Scientist: This site mixes leucines with charged side chains along helices and loops, so an antibody has to cover greasy surface while giving nearby polar groups a partner. The target is an HTH cro/C1-type domain-containing protein from Actinomycetes.

Its sequence is: MVLRGRPLDHRGVPKIALTAQWAAAEVGRRARARRELLDLSQEDASYLAGVSTTWWSAFERGMRTRAELPQLLGAAHALGMDSGELLKGLLPDTVREPAQVHQTRPRPRR

The starting antibody Fv, numbered sequentially along each chain, is: VH: QVQLQQSGAELVKPGASVKLSCTPSGFTISKRIIQWVKQRPEQGLEWIGRIQVFQGSTKYDPKFQGKATITADTSSNTAYLQLSSLTSEDTAVYYCASSGDEGYSVNLMEYWGQGTTVTVSS VL: DIEMTQSPSSLGVSVGEKVTMSCKSSQNLYNSVLGINKLAWYQQKPGQSPKLLIYWASTRASGVPDRFTGTGSGTDFTLTISSVKAEDLAVYYCQQQMNGTATFGAGTKLELK

Co-folded model of the target and the binder:
Amino acid sequence: MVLRGRPLDHRGVPKIALTAQWAAAEVGRRARARRELLDLSQEDASYLAGVSTTWWSAFERGMRTRAELPQLLGAAHALGMDSGELLKGLLPDTVREPAQVHQTRPRPRR
Amino acid sequence: QVQLQQSGAELVKPGASVKLSCTPSGFTISKRIIQWVKQRPEQGLEWIGRIQVFQGSTKYDPKFQGKATITADTSSNTAYLQLSSLTSEDTAVYYCASSGDEGYSVNLMEYWGQGTTVTVSS
Amino acid sequence: DIEMTQSPSSLGVSVGEKVTMSCKSSQNLYNSVLGINKLAWYQQKPGQSPKLLIYWASTRASGVPDRFTGTGSGTDFTLTISSVKAEDLAVYYCQQQMNGTATFGAGTKLELK
């Protein structure tokens, strides 16, 4: 997976928030496709995941850029996936460069 | 080779219950969907329901709500169909089915058991 | 609550003939998220378990000869056997799998003349 035209902080390190937005969109797409393969409604999936249906709908639309670990694990459970499968291959190329330095944690979005 | 081995024929009286089994070889059921199908003599196929084994989640055709109960036991790698309050309308062959794949085809009926004949004699 | 209607109910054929059978659904079976139609075809020979032939309307299952072709989309689907063999004499069922439940059609019986 290749990320192009990415913004960087003053030290050349990719900003976490842009990575999270892109990753959340892809995870949401994967979750929707898997749910449709299983013939589950959003209500079914949210029940199995232990989240609200409103949360699940936003999750599929990529709106949950700050999802908590229990919510992601619950989603993997509802979808019958290994816990890490939803996130597989989502790291941008620049995270792998050997010159990466300390990252400043982005402020939470509201 | 994937096979679904079903339990043997049942001859039962009206009002009784039976529990049929389905044991795959060649894969574990834990991440699969196991489905059950009824076929009365010289009749077509009727879908009964399914179980998503890992989640324990079941779905049934409305006609079988209250009649059929689908369960699974991952330690024995076996799915079950329990039929209650048997009548002559329950005389049929009962099939289990599964995909051989946990991926894109997870909800397909790719492999079928040999069928279990249930006869309800009045 | 999806009804599946197959026609004809039976069909007499000779070996080598092309045959076509129809399956109609009361509701649209196309899934736009997956880009597929949730429609399958099964073959059942006398005394045997059903066998999956076609899934997603047009994809042949493993080991199914290429003389079997599924076509159609939405509510109207067709199974075609380009040149019937004696071993193809069976009942053919279509099946929908929308919304977590499934429904079989009543079947089309293919008989030798």

What kind of evidence do we have?

Colleague: Every structure is modeled, and every verdict on binding is a prediction from that modeled interface, not a measurement.

Scientist: What happens with tyrosine in place of heavy-chain Arg50, in CDR-H2?

Colleague: The predicted effect is strongly negative. In the parent sequence, this arginine forms a salt bridge with target Asp39 and hydrogen bonds to the backbone of target Leu38. The mutant has no reliable pose. Tyrosine cannot supply the positive charge, which may be part of the reason.

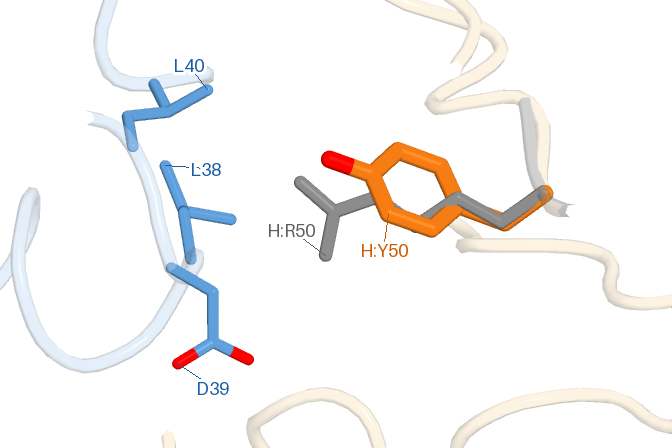
Tyrosine in place of heavy-chain Arg50, overlaid on the parent's pose near target Leu38, Asp39 and Leu40, with the old side chain gray, the new one orange and the target blue. In every panel, a dashed line is a polar contact in that particular model; the description keeps to bonds found in a majority of the models.

Scientist: And phenylalanine in place of heavy-chain Tyr104, in CDR-H3?

Colleague: That is predicted to be harmless, with no real gain. Either ring only grazes target Leu37, so the hydroxyl seems to contribute little. The parent sequence stays.

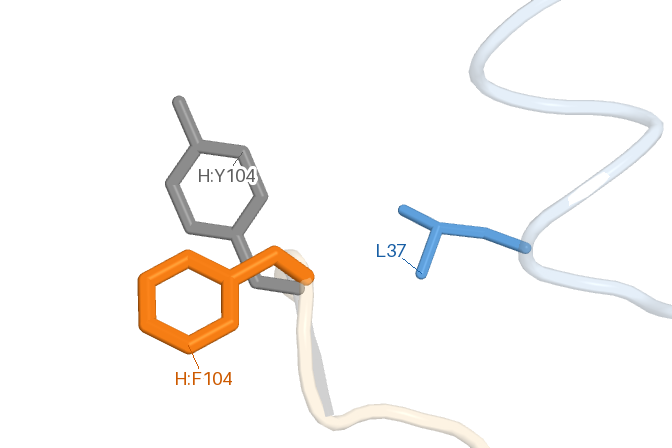
Phenylalanine in place of heavy-chain Tyr104, beside target Leu37.

Scientist: Take histidine in place of heavy-chain Gly103, with histidine in place of light-chain Gln97 and glutamate in place of light-chain Gly100.

Colleague: Together they are predicted to destabilize the complex severely. Originally, heavy-chain Gly103 brushes target Arg34 and Leu37, while the two CDR-L3 residues brush target Asp39. No convincing pose emerges afterward. An acid near that aspartate could be repelled, but the three replacements cannot be separated.

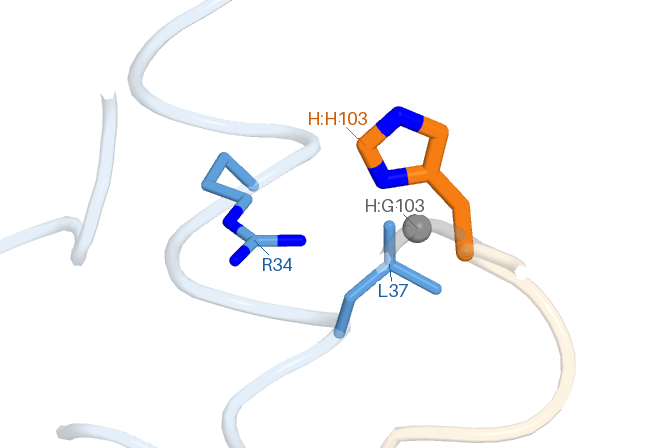
Histidine in place of heavy-chain Gly103, overlaid on the parent's pose near target Arg34 and Leu37.

Scientist: How about tyrosine in place of heavy-chain Ile33, in CDR-H1?

Colleague: It is far inferior by the score. The isoleucine makes only slight contact with target Leu38, yet the mutant cannot be placed with confidence. The larger ring may not fit, though so faint a contact explains little.

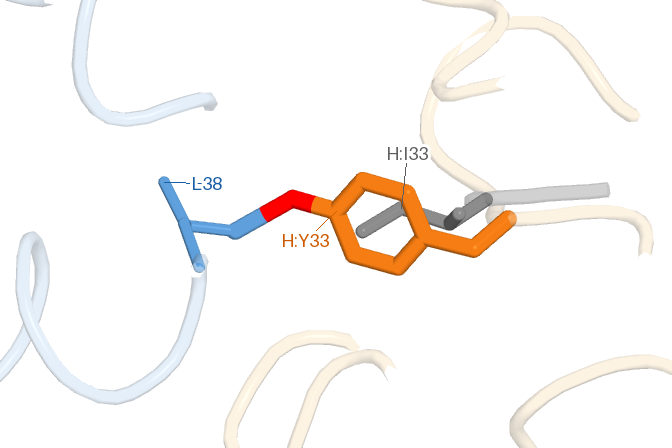
Tyrosine in place of heavy-chain Ile33, near target Leu38.

Scientist: What about tyrosine in place of heavy-chain Phe54, glutamine in place of light-chain Asn31 and glutamate in place of light-chain Val33?

Colleague: The combination is predicted to be very harmful. In the parent sequence, heavy-chain Phe54 rests against target His77. In CDR-L1, Asn31 hydrogen bonds to target Glu36, and Val33 lies against target Arg32, Ala33 and Glu36. The mutant's pose is uncertain. Putting a carboxylate beside Glu36 is one plausible cause among several.

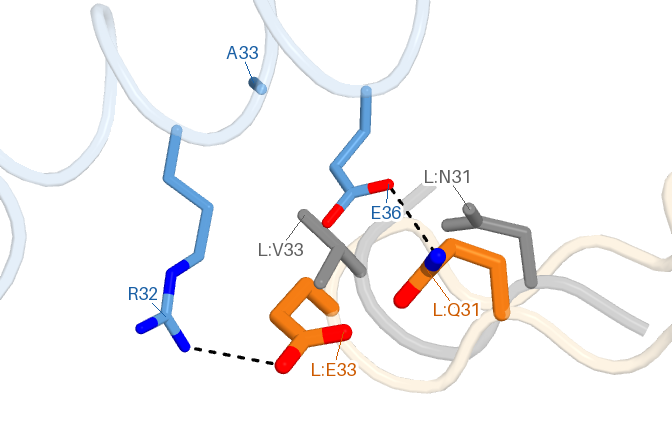
Glutamate in place of light-chain Val33 and glutamine in place of light-chain Asn31, near target Arg32, Ala33 and Glu36.

Scientist: Does asparagine in place of heavy-chain Glu102 matter?

Colleague: The predicted effect is neutral. This CDR-H3 residue hydrogen bonds to target Arg34 through its backbone. Asparagine keeps that bond and adds others to Arg34 and to the backbone of target Gly80. Extra hydrogen bonds need not pay, perhaps because they only replace bonds to water. Glutamate stays.

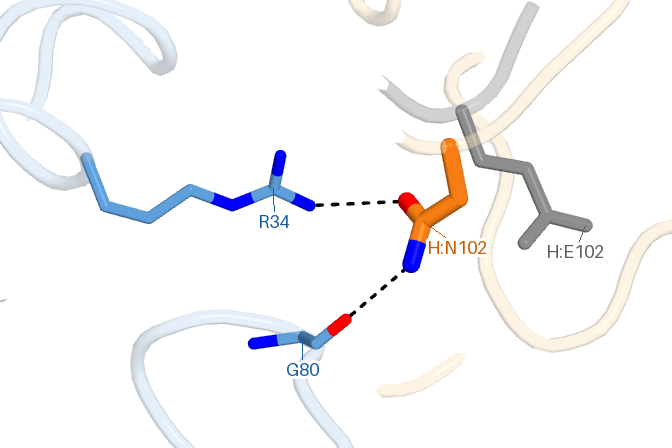
Asparagine in place of heavy-chain Glu102, with target Arg34 and Gly80.

Scientist: And lysine in place of light-chain Asn31, on its own?

Colleague: A large destabilization of the complex is predicted. Asparagine hydrogen bonds to target Glu36, and although lysine might seem a natural partner for an acid, the mutant has no dependable pose. Both longer residues tried here appear in inferior mutants, which suggests that reach matters more than charge.

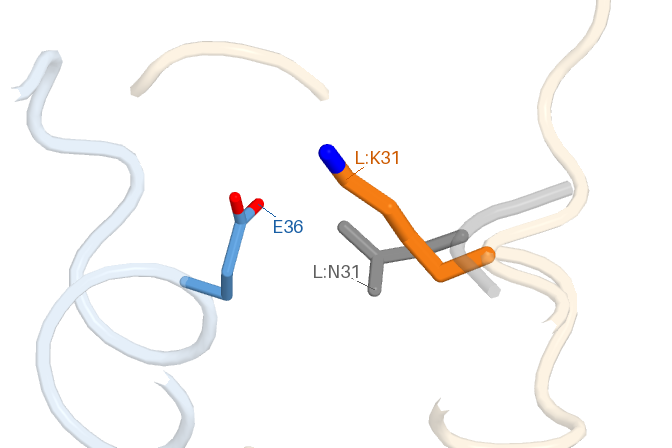
Lysine in place of light-chain Asn31, overlaid on the parent's pose near target Glu36.

Scientist: What does lysine in place of light-chain Ala102 do, in CDR-L3?

Colleague: It is predicted to be helpful, and this mutant becomes the parent sequence. Alanine has no lasting contact, whereas lysine just reaches target Asp39, where a positive charge may be welcome. Nearby, heavy-chain Gln52 now packs against target Leu38 and bonds to its backbone, while heavy-chain Arg50 loses its bond to that backbone. Heavy-chain Asn107 gains a hydrogen bond to the backbone of target Leu37. The benefit may therefore be partly indirect.

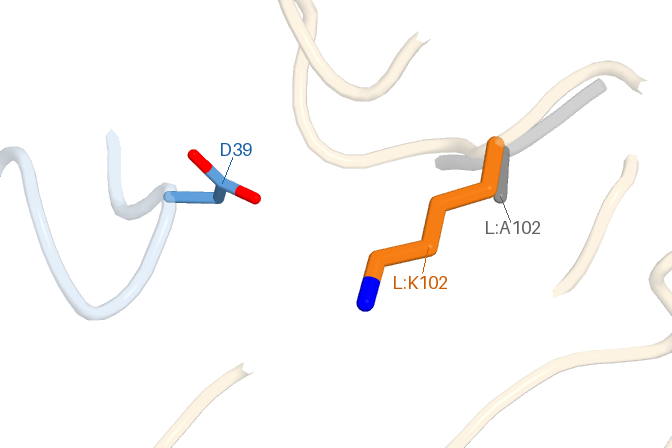
Lysine in place of light-chain Ala102, near target Asp39.

Scientist: Consider glutamate in place of heavy-chain Arg50, asparagine in place of heavy-chain Ser57 and phenylalanine in place of light-chain Leu34.

Colleague: By the score, that mutant is much inferior. Heavy-chain Arg50, by now only skimming target Leu38 and Leu40, gives way to a residue with no persistent contact. Heavy-chain position 57 still meets target Leu48, and light-chain position 34 still covers target Ala33, Glu36 and Leu37. Heavy-chain Val106 gains packing against Leu37, but heavy-chain Asn107 loses its hydrogen bond to target Asp39. I suspect the charge reversal near that acid, though it is not isolated.

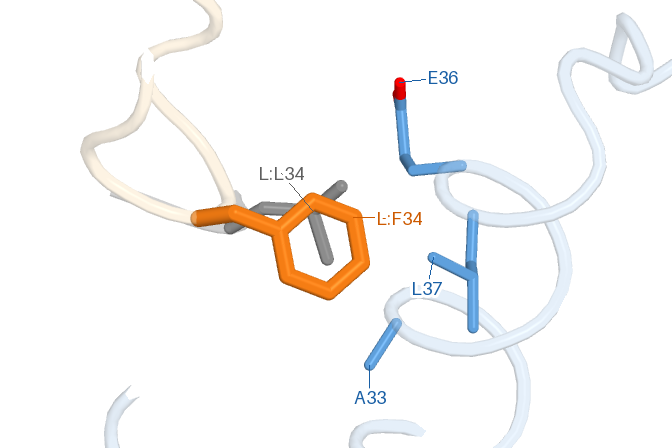
Phenylalanine in place of light-chain Leu34, with target Ala33, Glu36 and Leu37.

Scientist: What about isoleucine in place of heavy-chain Val106, in CDR-H3?

Colleague: This is predicted to stabilize the complex, and it is carried forward. Valine packs against target Leu38, and isoleucine, one carbon larger, also reaches target Arg34. Heavy-chain Phe54 gains contact with target Leu38 and Leu79 as well. A little more hydrocarbon seems to fill out this nonpolar patch.

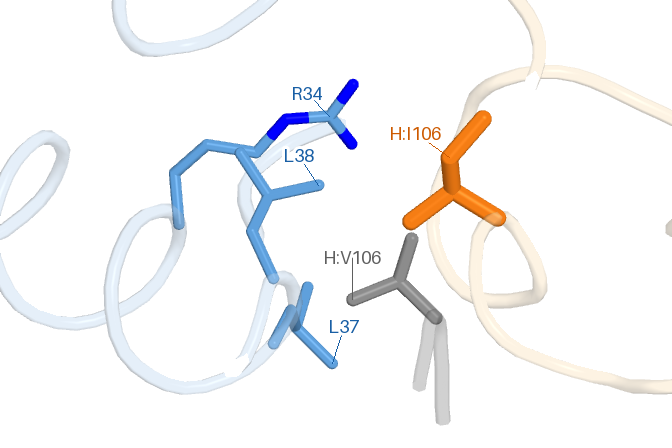
Isoleucine in place of heavy-chain Val106, with target Arg34, Leu37 and Leu38.

Scientist: And aspartate in place of heavy-chain Ser57, in CDR-H2?

Colleague: Here the predicted effect is sharply negative. Both residues sit against target Leu48, but a leucine offers a carboxylate no compensation for lost water. Heavy-chain Phe54 loses its packing against target Leu38 and Leu79, and heavy-chain Glu102 loses its backbone bond to target Arg34. New contact between heavy-chain Ile106 and target Leu37 apparently cannot make up for that.

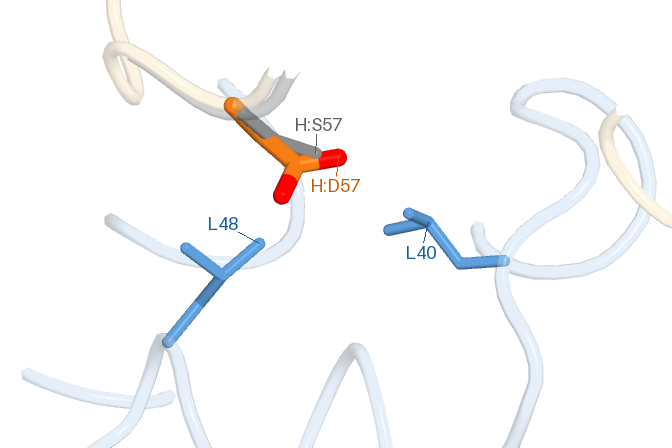
Aspartate in place of heavy-chain Ser57, near target Leu40 and Leu48.

Scientist: How does tyrosine in place of heavy-chain Gly103 fare?

Colleague: It is about level by the score, so the parent sequence keeps glycine. Both residues hydrogen bond to target Arg34 through the backbone, which needs no particular side chain. That suggests bulk at this position is not, by itself, what hurt the earlier histidine mutant.

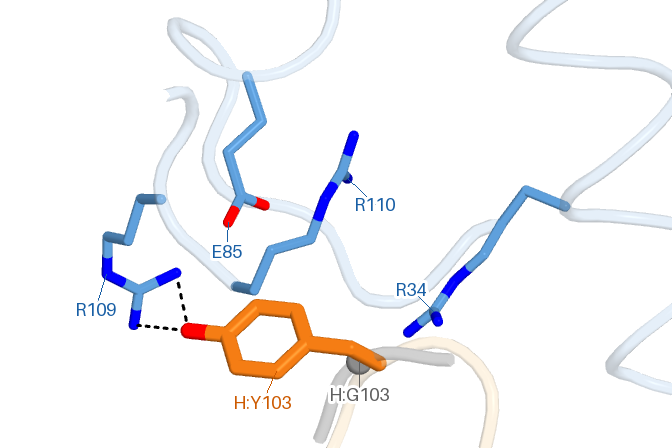
Tyrosine in place of heavy-chain Gly103, with target Arg34, Glu85, Arg109 and Arg110.

Scientist: Suppose we have asparagine in place of heavy-chain Ile106, tyrosine in place of light-chain Leu34 and arginine in place of light-chain Lys38.

Colleague: That set is predicted to be highly harmful. In the parent sequence, heavy-chain Ile106 covers target Arg34 and Leu38, and light-chain Leu34 covers target Ala33, Glu36 and Leu37. Light-chain Lys38 bonds to the Glu36 backbone and forms a salt bridge with target Asp39. The mutant yields no trustworthy pose. Two nonpolar contacts become more polar and a charged one changes shape, so any of them could be responsible.

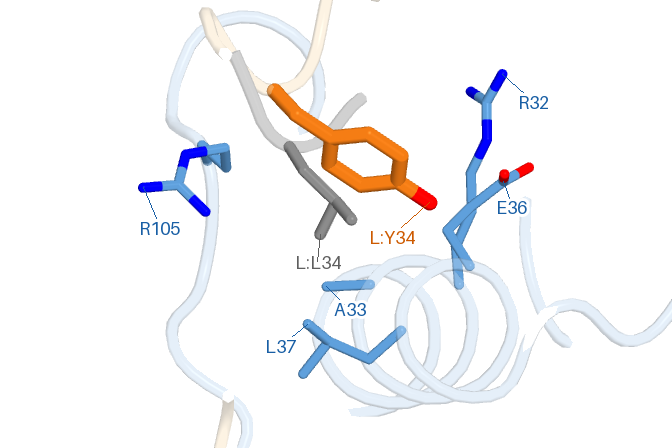
Tyrosine in place of light-chain Leu34, overlaid on the parent's pose near target Arg32, Ala33, Glu36, Leu37 and Arg105.

Scientist: In the heavy chain, what about leucine in place of Gln52, aspartate in place of Gln55 and phenylalanine in place of Tyr104?

Colleague: They are predicted to destabilize the complex greatly. Leucine packs against target Leu40, giving up glutamine's contact and backbone bond with target Leu38. Aspartate still meets target Leu48 and His77, but loses the packing and backbone bond at target Ala78. Phenylalanine drifts off target Leu37. Heavy-chain Glu102 and Gly103 also lose their bonds to target Arg34, although light-chain Lys102 gains a salt bridge with target Asp39. Phenylalanine alone was harmless earlier, so removing the two CDR-H2 amides is the likelier cause.

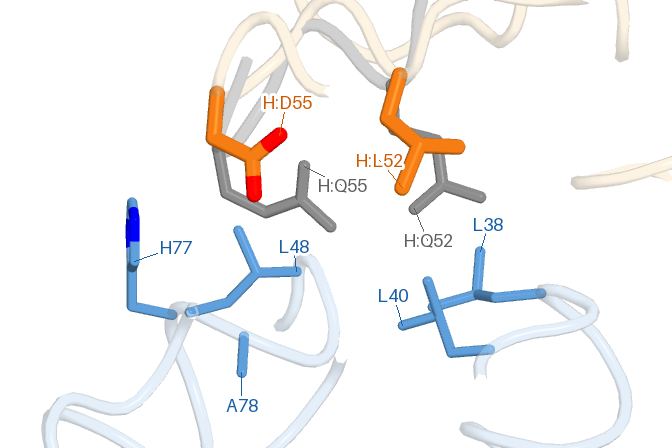
Aspartate in place of heavy-chain Gln55 and leucine in place of heavy-chain Gln52, near target Leu38, Leu40, Leu48, His77 and Ala78.

Scientist: Again in the heavy chain, take asparagine in place of Gln55, threonine in place of Gly100 and glutamate in place of Tyr104.

Colleague: The predicted effect is positive, and all three enter the parent sequence. Asparagine keeps glutamine's packing against target Leu48, His77 and Ala78, along with the bond to the Ala78 backbone. Position 100 has no stable contact either way, and position 104 still only grazes target Leu37. The backbone of heavy-chain Phe54 gains a hydrogen bond to His77, while heavy-chain Gln52 stops packing against target Leu38. The shorter amide may seat CDR-H2 better, but no single replacement can take the credit.

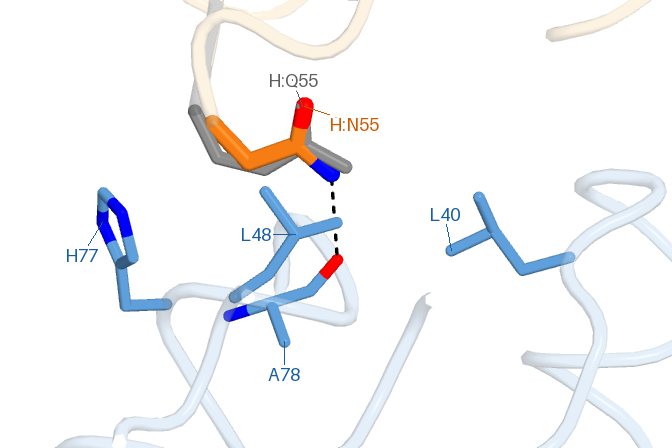
Asparagine in place of heavy-chain Gln55, with target Leu40, Leu48, His77 and Ala78.

Scientist: And phenylalanine in place of heavy-chain Asn55?

Colleague: Considerable harm is predicted. The ring still touches target Leu48 and Ala78, but loses contact with target His77 and cannot make the amide's bond to the Ala78 backbone. Heavy-chain Phe54 loses its His77 bond and its packing against target Leu79, and heavy-chain Ser57 leaves Leu48. Despite its greasy neighbors, this position seems to need a hydrogen-bond donor.

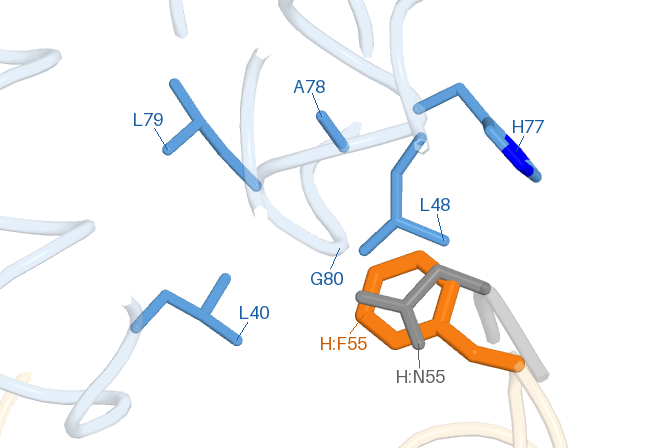
Phenylalanine in place of heavy-chain Asn55, near target Leu40, Leu48, His77, Ala78, Leu79 and Gly80.

Scientist: Which design comes out best overall?

Colleague: The one carrying light-chain Lys102 with heavy-chain Asn55, Thr100, Glu104 and Ile106. It is far superior to the start by the score, and its interface is predicted with confidence.

Its sequence is: VH: QVQLQQSGAELVKPGASVKLSCTPSGFTISKRIIQWVKQRPEQGLEWIGRIQVFNGSTKYDPKFQGKATITADTSSNTAYLQLSSLTSEDTAVYYCASSTDEGESINLMEYWGQGTTVTVSS VL: DIEMTQSPSSLGVSVGEKVTMSCKSSQNLYNSVLGINKLAWYQQKPGQSPKLLIYWASTRASGVPDRFTGTGSGTDFTLTISSVKAEDLAVYYCQQQMNGTKTFGAGTKLELK

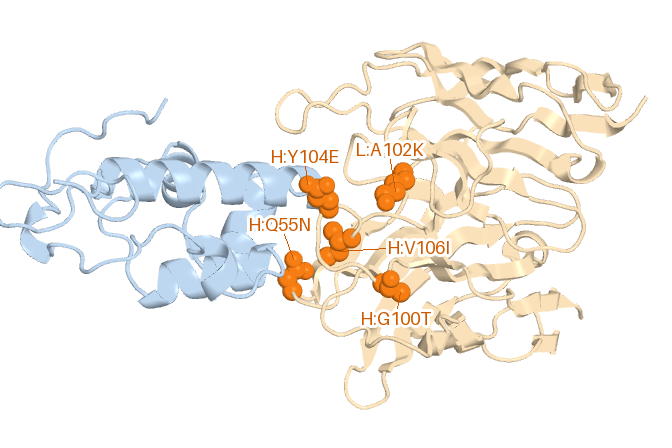
The whole final complex, with the target pale blue, the binder pale orange and side chains that differ from the start as orange spheres.

Scientist: So what does this target want from a binder?

Colleague: The predictions favor nonpolar cover for its leucines, edged by well-placed hydrogen bonds. Heavy-chain Phe54 and Ile106 share target Leu38, while light-chain Val33 and Leu34 lie along the helix from target Arg32 to Leu37. Amides at heavy-chain 52 and 55 engage the backbone of target Leu38 and Ala78, and a small, neutral heavy-chain Ser57 suits target Leu48. The target's acids, Glu36 and Asp39, are met by light-chain Asn31 and Lys38 and heavy-chain Asn107, with light-chain Lys102 favored nearby. Heavy-chain 102 and 103 hold target Arg34 through their backbones and, like 104, tolerate some variation.

The predictions argue against replacing heavy-chain Arg50, putting an acid against target Leu48, lengthening light-chain Asn31, or placing an aromatic ring at heavy-chain 33 or 55.